Nanobody substitutions against a Micrarchaeota DUF357 protein

The starting design was a 119-residue nanobody, modelled with all three CDR loops against a helical face of its target, a DUF357 domain-containing protein from a Micrarchaeota archaeon. Nothing here was measured: the structures were computed, and every verdict on binding was a prediction.

Target sequence: MQKSRAEKSLKKLYSRIDDSKSLGHHSRYPDVFNLAMQYAGDAAYYFKKEDYFSSFGCSDYAYGLLDALLILEGKKGDFPE

Starting nanobody, numbered sequentially like the target: QVQLQESGGGLVQSGGSLRLSCAASRNYIKGLTLGWYRQAPGNQRELVASIDRDGITNYVDSVKGRFTISRDIAENTVYLQMNSLNPEDTAVYYCKGSFEVRDWSEDYWGKGTQVTVSS

Co-folded model of the target and the binder:
């Protein structure tokens, strides 16, 4: 249960990273984008350590940071969840 | 990007000690590989010490036993304790943070702090 939720969240995050990069957010909002990427690295790290609770928390937070950039630019509806 | 700021440099006599600090202001150091590098005039920048996210340290041979890298995740700061300093340690010391995830990687550098060891 925890592993499956963490894995799904991490895959969803990776897709949102690609969405955000395609819009150039890494250049326009580098502080937020890089913070999200640090949390993504932590999510992957905790996943490898089988700490699925921490992995899920990190990936969910990173996803929210990138989702906020989509909202700011009115692009939320252009990318599937 | 991570904003890194070194402090603690200065002038010290041979045999003395200094502690360098490097604080991150926009990101957190948890999860980063952290390091101290130094560059003397006319030389290439060289690694002095590193600590990875698991706490594994590495040192260049010339500083082993004299320098200690450490970090305080709660204070978001990495340190270099430098003991038994000699004039050959004179250099600008730079803090570096780095991470990788998937195909993305970032390196962050501080602006440097001068350490001068007089004979």
């Amino acid at each position: 249960m925890q592993k499956s939720r963490a894995e799904k969240s991490l895959k969803k995050l990776y897709s949102r990273i690609d969405d955000s990069k395609s819009l150039g957010h890494h250049s326009r909002y580098p502080d937020v984008f890089n913070l999200a990427m640090q949390y993504a690295g932590d999510a992957a790290y905790y996943f490898k350590k089988e700490d699925y609770f921490s992995s899920f928390g990190c990936s969910d937070y990173a996803y929210g940071l990138l989702d906020a950039l989509l909202i700011l630019e009115g692009k939320k509806g252009d990318f599937p969840e | 990007q991570v904003q890194l700021q070194e402090s603690g440099g200065g002038l010290v006599q041979s045999g003395g000690s200094l502690r360098l600090s490097c604080a991150a202001s926009r990101n957190y150091i948890k999860g980063l590989t952290l390091g101290w590098y130094r560059q003397a005039p006319g030389n290439q920048r060289e690694l002095v010490a590193s600590i990875d996210r698991d706490g594994i340290t590495n040192y260049v041979d010339s500083v082993k036993g004299r320098f200690t890298i450490s970090r305080d995740i709660a204070e978001n700061t990495v340190y270099l304790q430098m003991n038994s300093l000699n004039p050959e340690d004179t250099a600008v010391y730079y803090c570096k943070g780095s991470f990788e995830v998937r195909d993305w990687s970032e390196d962050y550098w501080g602006k440097g702090t001068q350490v001068t060891v007089s004979s």

CDR1 lay along target D31, Q38, Y39, D42 and Y46, while CDR2 met D42 and Y45. CDR3 covered the target's M37 and reached Y14, D18 and K21. Each mutant was made from and compared with the incumbent, the best design so far, initially this one.

1. K30R, F99S and W104N altered a lysine hydrogen-bonded to target Y46 and two aromatics packed on target M37, with F99 also on Q38 and W104 on K21, H26 and F33. The mutant underperformed badly in silico. No reliable pose emerged, perhaps because two small polar side chains could not cover the nonpolar surface around M37.

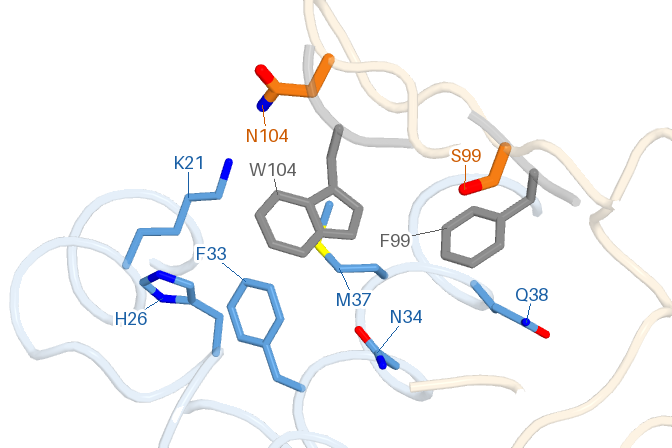
W104N and F99S near target K21, F33, M37 and Q38, with old side chains gray, new ones orange and target residues blue. Each close-up shows one of several predicted models, with close polar atoms joined by dashes; the text follows the consensus of the predictions, so the two can differ.

2. R26M, K30H and D54F replaced a salt bridge partner of target D31 and hydrogen-bonding partners of target Y46 and Y45, respectively. The set was predicted to diminish binding sharply. The complex could not be modelled with confidence; losing several polar contacts at once may have been too much.

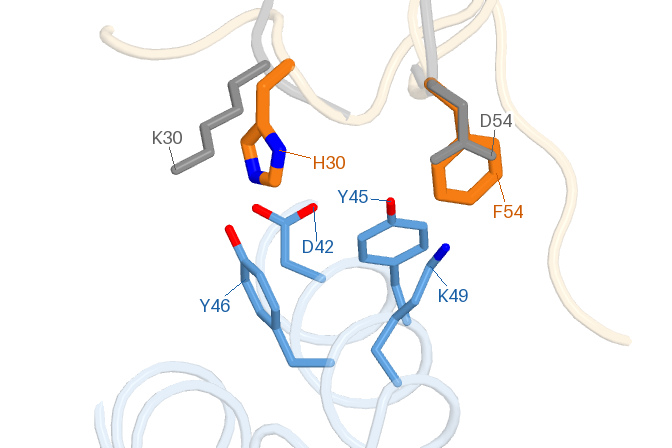
D54F and K30H, laid onto the earlier pose, near target D42, Y45, Y46 and K49.

3. Y28I, F99Y and E106D came next. Y28 had packed on target Y39 and D42 and hydrogen-bonded to D42, F99 had rested on M37 and Q38, and E106 had grazed N34. The combination was computed to be unfavorable. Y99 kept its packing and D106 formed a salt bridge with target K21, but I28 only brushed Q38. The binder's Q1 and N27 lost hydrogen bonds to target D31 and Q38, so the losses around CDR1 may have outweighed the gains.

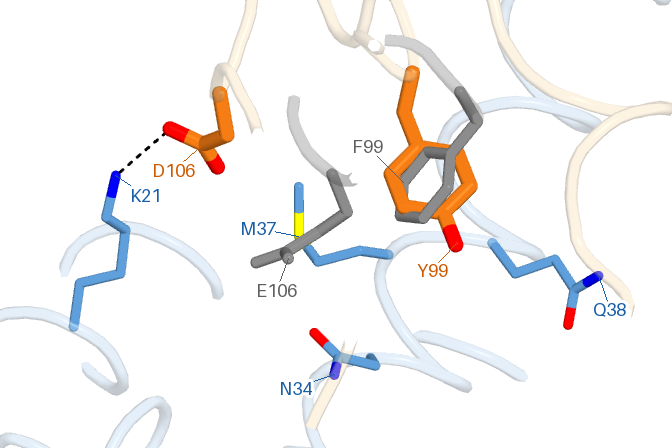
F99Y and E106D near target K21, N34, M37 and Q38.

4. Y28N and Y108D removed one tyrosine seated on target Y39 and D42 and another that skimmed target N34. Predicted binding was essentially unchanged, and the incumbent stayed. N28 hardly reached target Q38, D108 had no stable partner, and binder Q1 lost its hydrogen bond. Y28 thus seemed dispensable here, unless Y108D compensated in a way the contacts did not show.

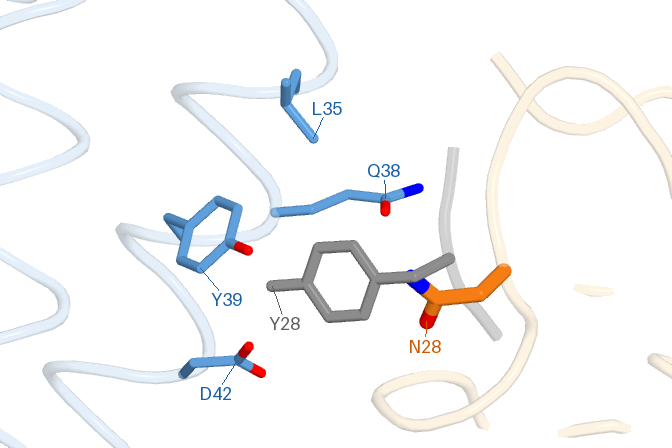
Y28N near target L35, Q38, Y39 and D42.

5. R53Y and E106N changed the CDR2 arginine, which formed a salt bridge with target D42 and packed on Y45, and the glutamate beside target N34. This mutant greatly underperformed in silico. It had no dependable pose. Tyrosine cannot supply arginine's positive charge, which made the lost salt bridge the likelier cause.

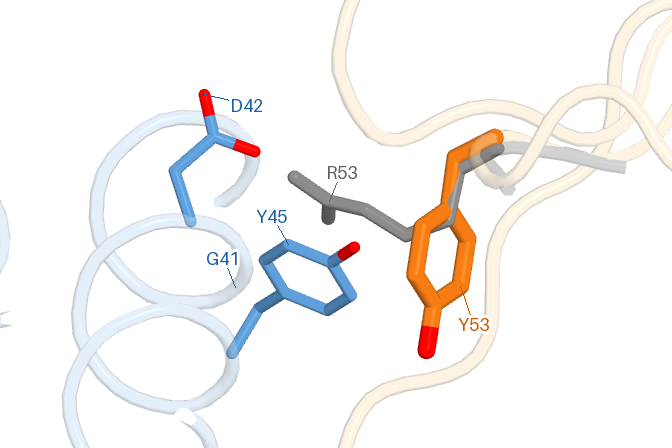
R53Y, laid onto the earlier pose, near target G41, D42 and Y45.

6. Y28I, F99Y and E106N revisited the residues at target Y39 and D42, at M37 and Q38, and near N34. Together they were predicted to diminish binding. Y99 added a hydrogen bond to the backbone of target N34, but I28 and N106 made only glancing contact, and binder Q1 and N27 again lost their hydrogen bonds. The resemblance to mutant 3 implicated the shared Y28I and F99Y without separating them.

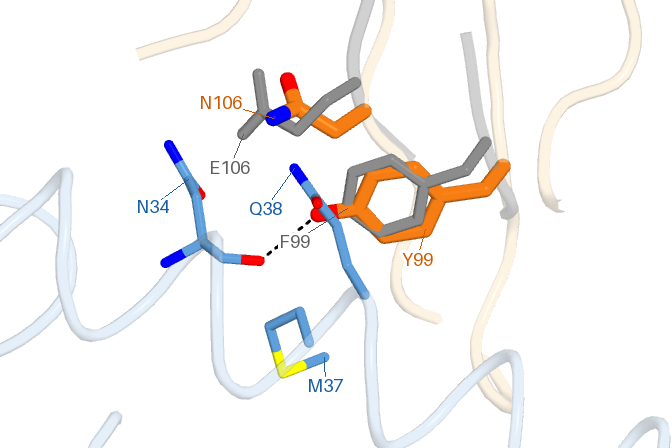
F99Y and E106N near target N34, M37 and Q38.

7. R26Y, W104M and E106Y replaced the arginine paired with target D31, the tryptophan on target K21, H26, F33 and M37, and the glutamate at the edge of N34. The mutant outperformed the incumbent in silico, and all three substitutions were carried forward. Y26 packed on D31 and Y106 on M37, while M104 merely grazed K21. Binder L32 and Y108 gained packing on target Q38 and N34. An aromatic ring at 106 plausibly suited the target's methionine better than a carboxylate, taking over some of the tryptophan's role.

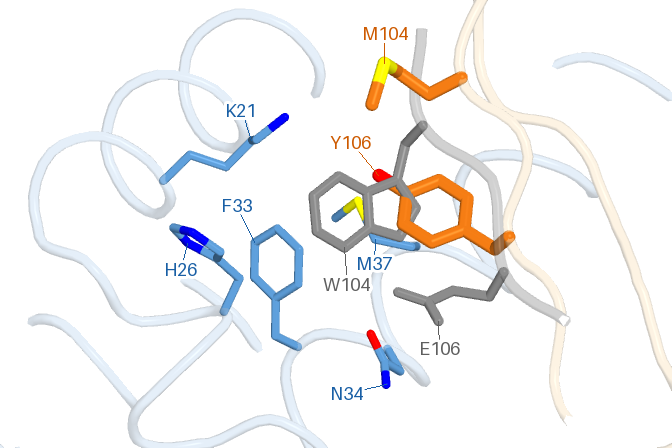
W104M and E106Y near target K21, H26, F33, N34 and M37.

8. Y26R, Y28V and R102Y were tried together. Y26 had lain on target D31, Y28 had spanned L35, Q38, Y39 and D42, and R102 had packed on Y14 and formed a salt bridge with D18. The result was computed to be strongly unfavorable. R26 did not recover its original salt bridge, V28 scarcely met Q38, and Y102 kept Y14 but offered D18 a hydrogen bond without a charge. Binder N27 and L32 also lost contacts with target Q38, suggesting that CDR1 had loosened.

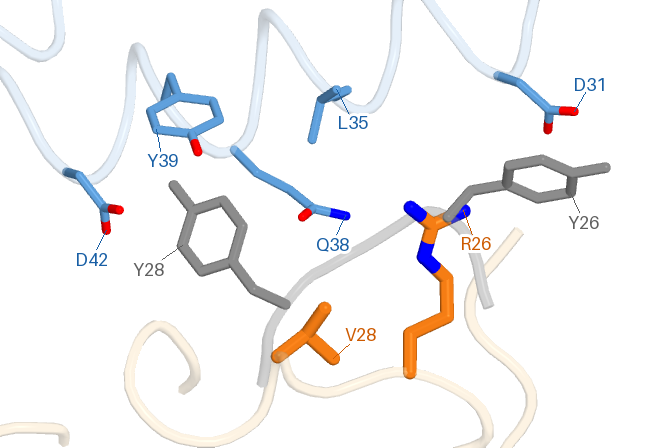
Y28V and Y26R near target D31, L35, Q38, Y39 and D42.

9. K30I and R53M put nonpolar side chains in place of a lysine that now only skirted target Q38, D42 and Y46, and the arginine on D42 and Y45. A steep drop in binding was predicted. No convincing pose was found, possibly because both positive charges near the acidic D42 were gone.

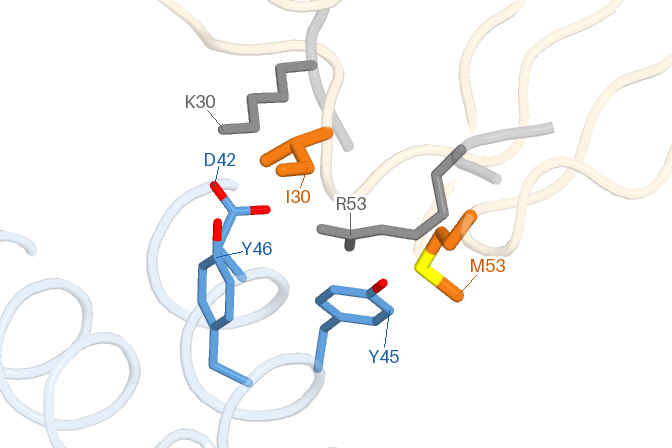
R53M and K30I near target D42, Y45 and Y46.

10. Y28R, L32Y and R53S changed the tyrosine spanning target L35 to D42, the leucine on Q38, and the arginine on D42 and Y45. In silico, the mutant underperformed by a wide margin. The pose shifted, with R28 taking up a salt bridge to D42, S53 still on Y45, and Y32 hardly touching Q38. Supplying the charge from CDR1 apparently did not preserve the original seating.

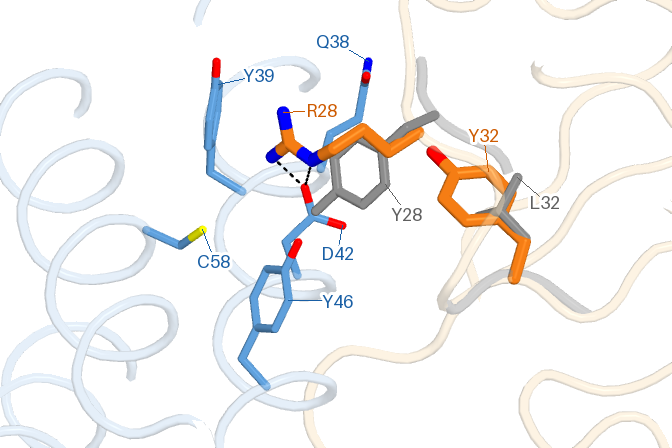
Y28R and L32Y near target Q38, Y39, D42 and Y46, with the old binder laid onto the new pose.

11. R102D, Y106R and Y108S altered CDR3 residues that had engaged target Y14 and D18, M37, and N34, respectively. They were computed to be unfavorable. D102 lost the salt bridge and barely met Y14, while S108 made no lasting contact. R106 still packed on M37 but brought a positive charge close to target K21, so poorly matched charges probably contributed.

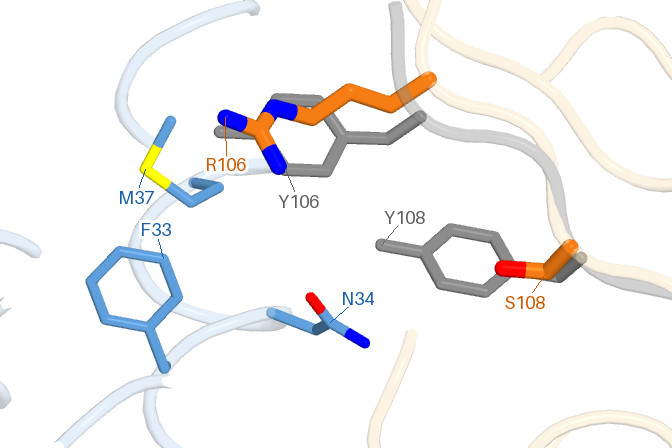
Y106R and Y108S near target F33, N34 and M37.

12. R53S and R102K replaced the arginines paired with target D42 and D18, which also packed on Y45 and Y14. The pair was predicted to diminish binding severely. K102 kept both packing and salt bridge, whereas S53 kept only its packing, and the pose shifted as CDR1 contacts rearranged. This pointed to R53 as an anchor, although its substitution was not tested alone.

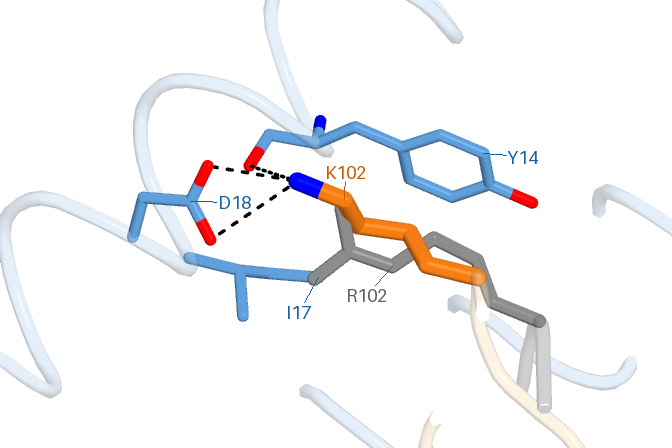
R102K near target Y14, I17 and D18.

13. L32I, R53K and F99W made chemically similar swaps at residues touching target Q38, D42 and Y45, and M37 and Q38, respectively. The mutant heavily underperformed the incumbent in silico. No trustworthy pose remained. Lysine may lack the reach and flat guanidinium group needed at 53, or the larger tryptophan may have crowded the helix.

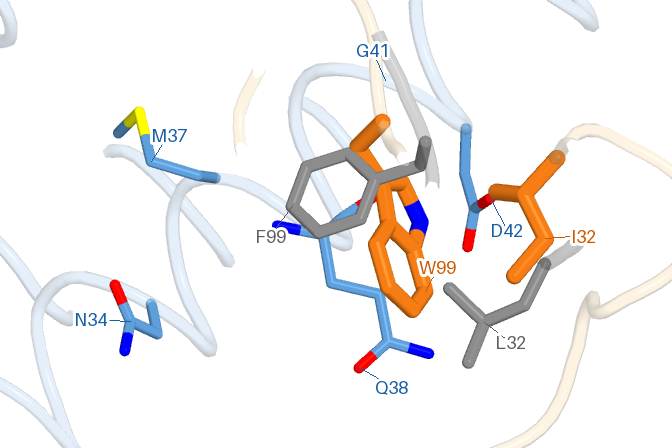
F99W and L32I near target N34, M37, Q38, G41 and D42.

14. R53N, F99Y and V101W changed the arginine on target D42 and Y45, the phenylalanine on M37 and Q38, and the valine on M37 and A40. The set was computed to be highly unfavorable. Its placement on the target was uncertain. Besides the missing charge at 53, tryptophan was probably too large for the valine's close seat against the helix.

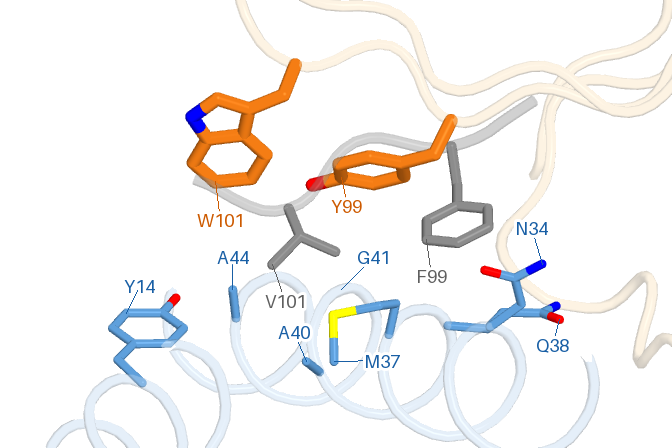
V101W and F99Y, laid onto the earlier pose, near target Y14, M37, Q38, A40 and G41.

15. Y26L and Y106F replaced tyrosines packed on target D31 and M37. The pair was predicted to boost binding, and this mutant became the incumbent. L26 only brushed D31, but F106 packed on both N34 and M37. Binder Y108 lost its packing, while V101 regained target G41, M104 packed on M37, and R102 recovered a hydrogen bond to the Y14 backbone. Dropping the hydroxyl at 106 may have let CDR3 settle closer, though Y26L could also have contributed.

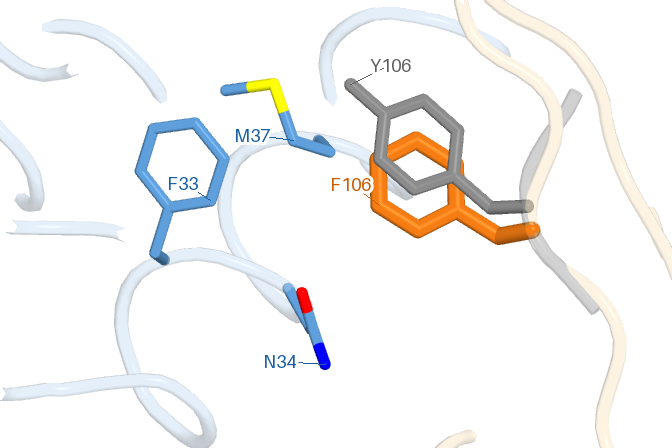
Y106F near target F33, N34 and M37.

16. Y28I, F99N and R102S shortened the side chains on target L35, Q38, Y39 and D42, on M37 and Q38, and on Y14 and D18. Binding was predicted to diminish greatly. The model yielded no credible pose, probably because two loops gave up substantial contacts together.

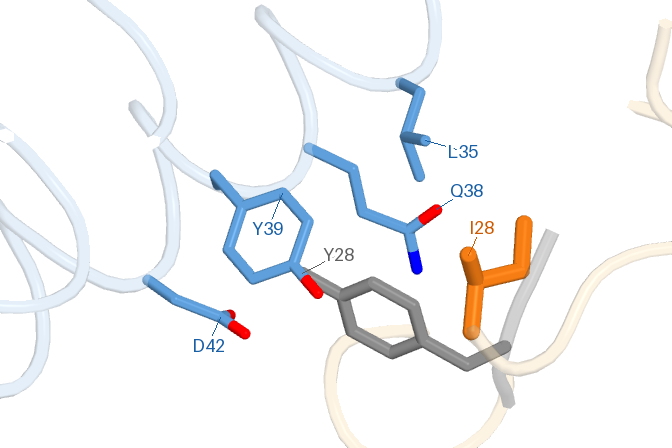
Y28I, laid onto the earlier pose, near target L35, Q38, Y39 and D42.

17. G31K, R53K and Y108P changed a glycine just touching target D42, the arginine on D42 and Y45, and a tyrosine grazing N34. The mutant underperformed drastically in silico. It could not be placed with confidence. Lysine may again have been a poor stand-in at 53, but replacing glycine or introducing proline could also have distorted the loops.

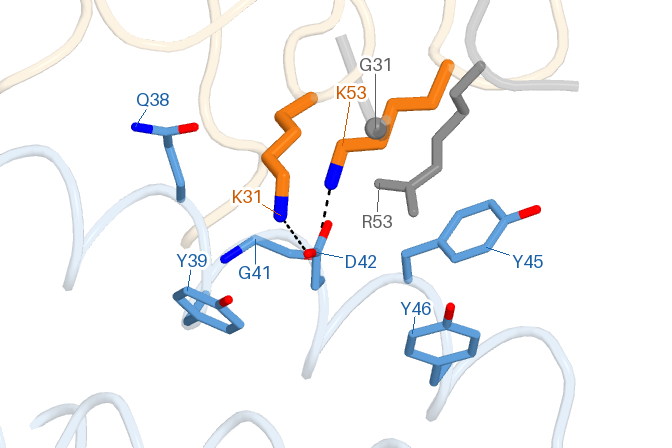
R53K and G31K near target Q38, G41, D42 and Y45.

Mutant 15 was the best design overall, differing from the start by R26L, W104M and E106F. It far outperformed the start in silico, and its predicted interface was moderately confident.

Final sequence: QVQLQESGGGLVQSGGSLRLSCAASLNYIKGLTLGWYRQAPGNQRELVASIDRDGITNYVDSVKGRFTISRDIAENTVYLQMNSLNPEDTAVYYCKGSFEVRDMSFDYWGKGTQVTVSS

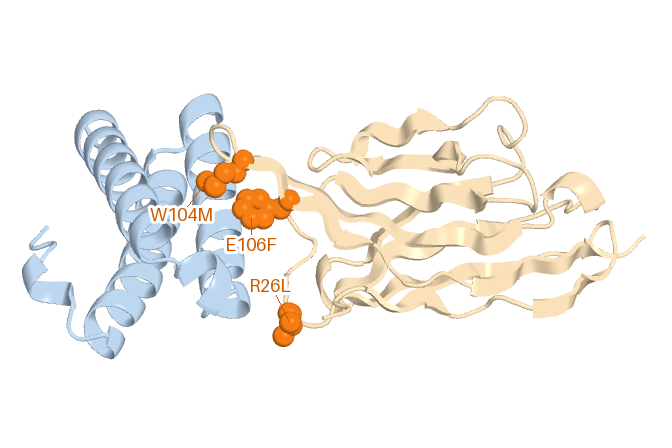
The final complex, with the target pale blue, the binder pale orange and side chains that differ from the start as orange spheres.

The predictions favored arginine at binder position 53, pairing with target D42 and lying on Y45 alongside binder D54. Every mutant that replaced it fared far worse, even with lysine, though each carried other substitutions. They also favored nonpolar cover around target M37 from F99, M104 and F106, with the compact V101 against target A40 and G41, and a positive side chain at 102 reaching Y14 and D18. In CDR1, N27 hydrogen-bonded to target Q38 and Y28 spanned L35 to D42, although one mutant lost that tyrosine at no apparent cost. Neither the salt bridge to target D31 nor tryptophan at 104 was required. The changes to avoid, all inferred from combined substitutions, were losing R53, replacing F99, adding bulk at 101, and placing a negative charge near target D18 or a positive one near target K21.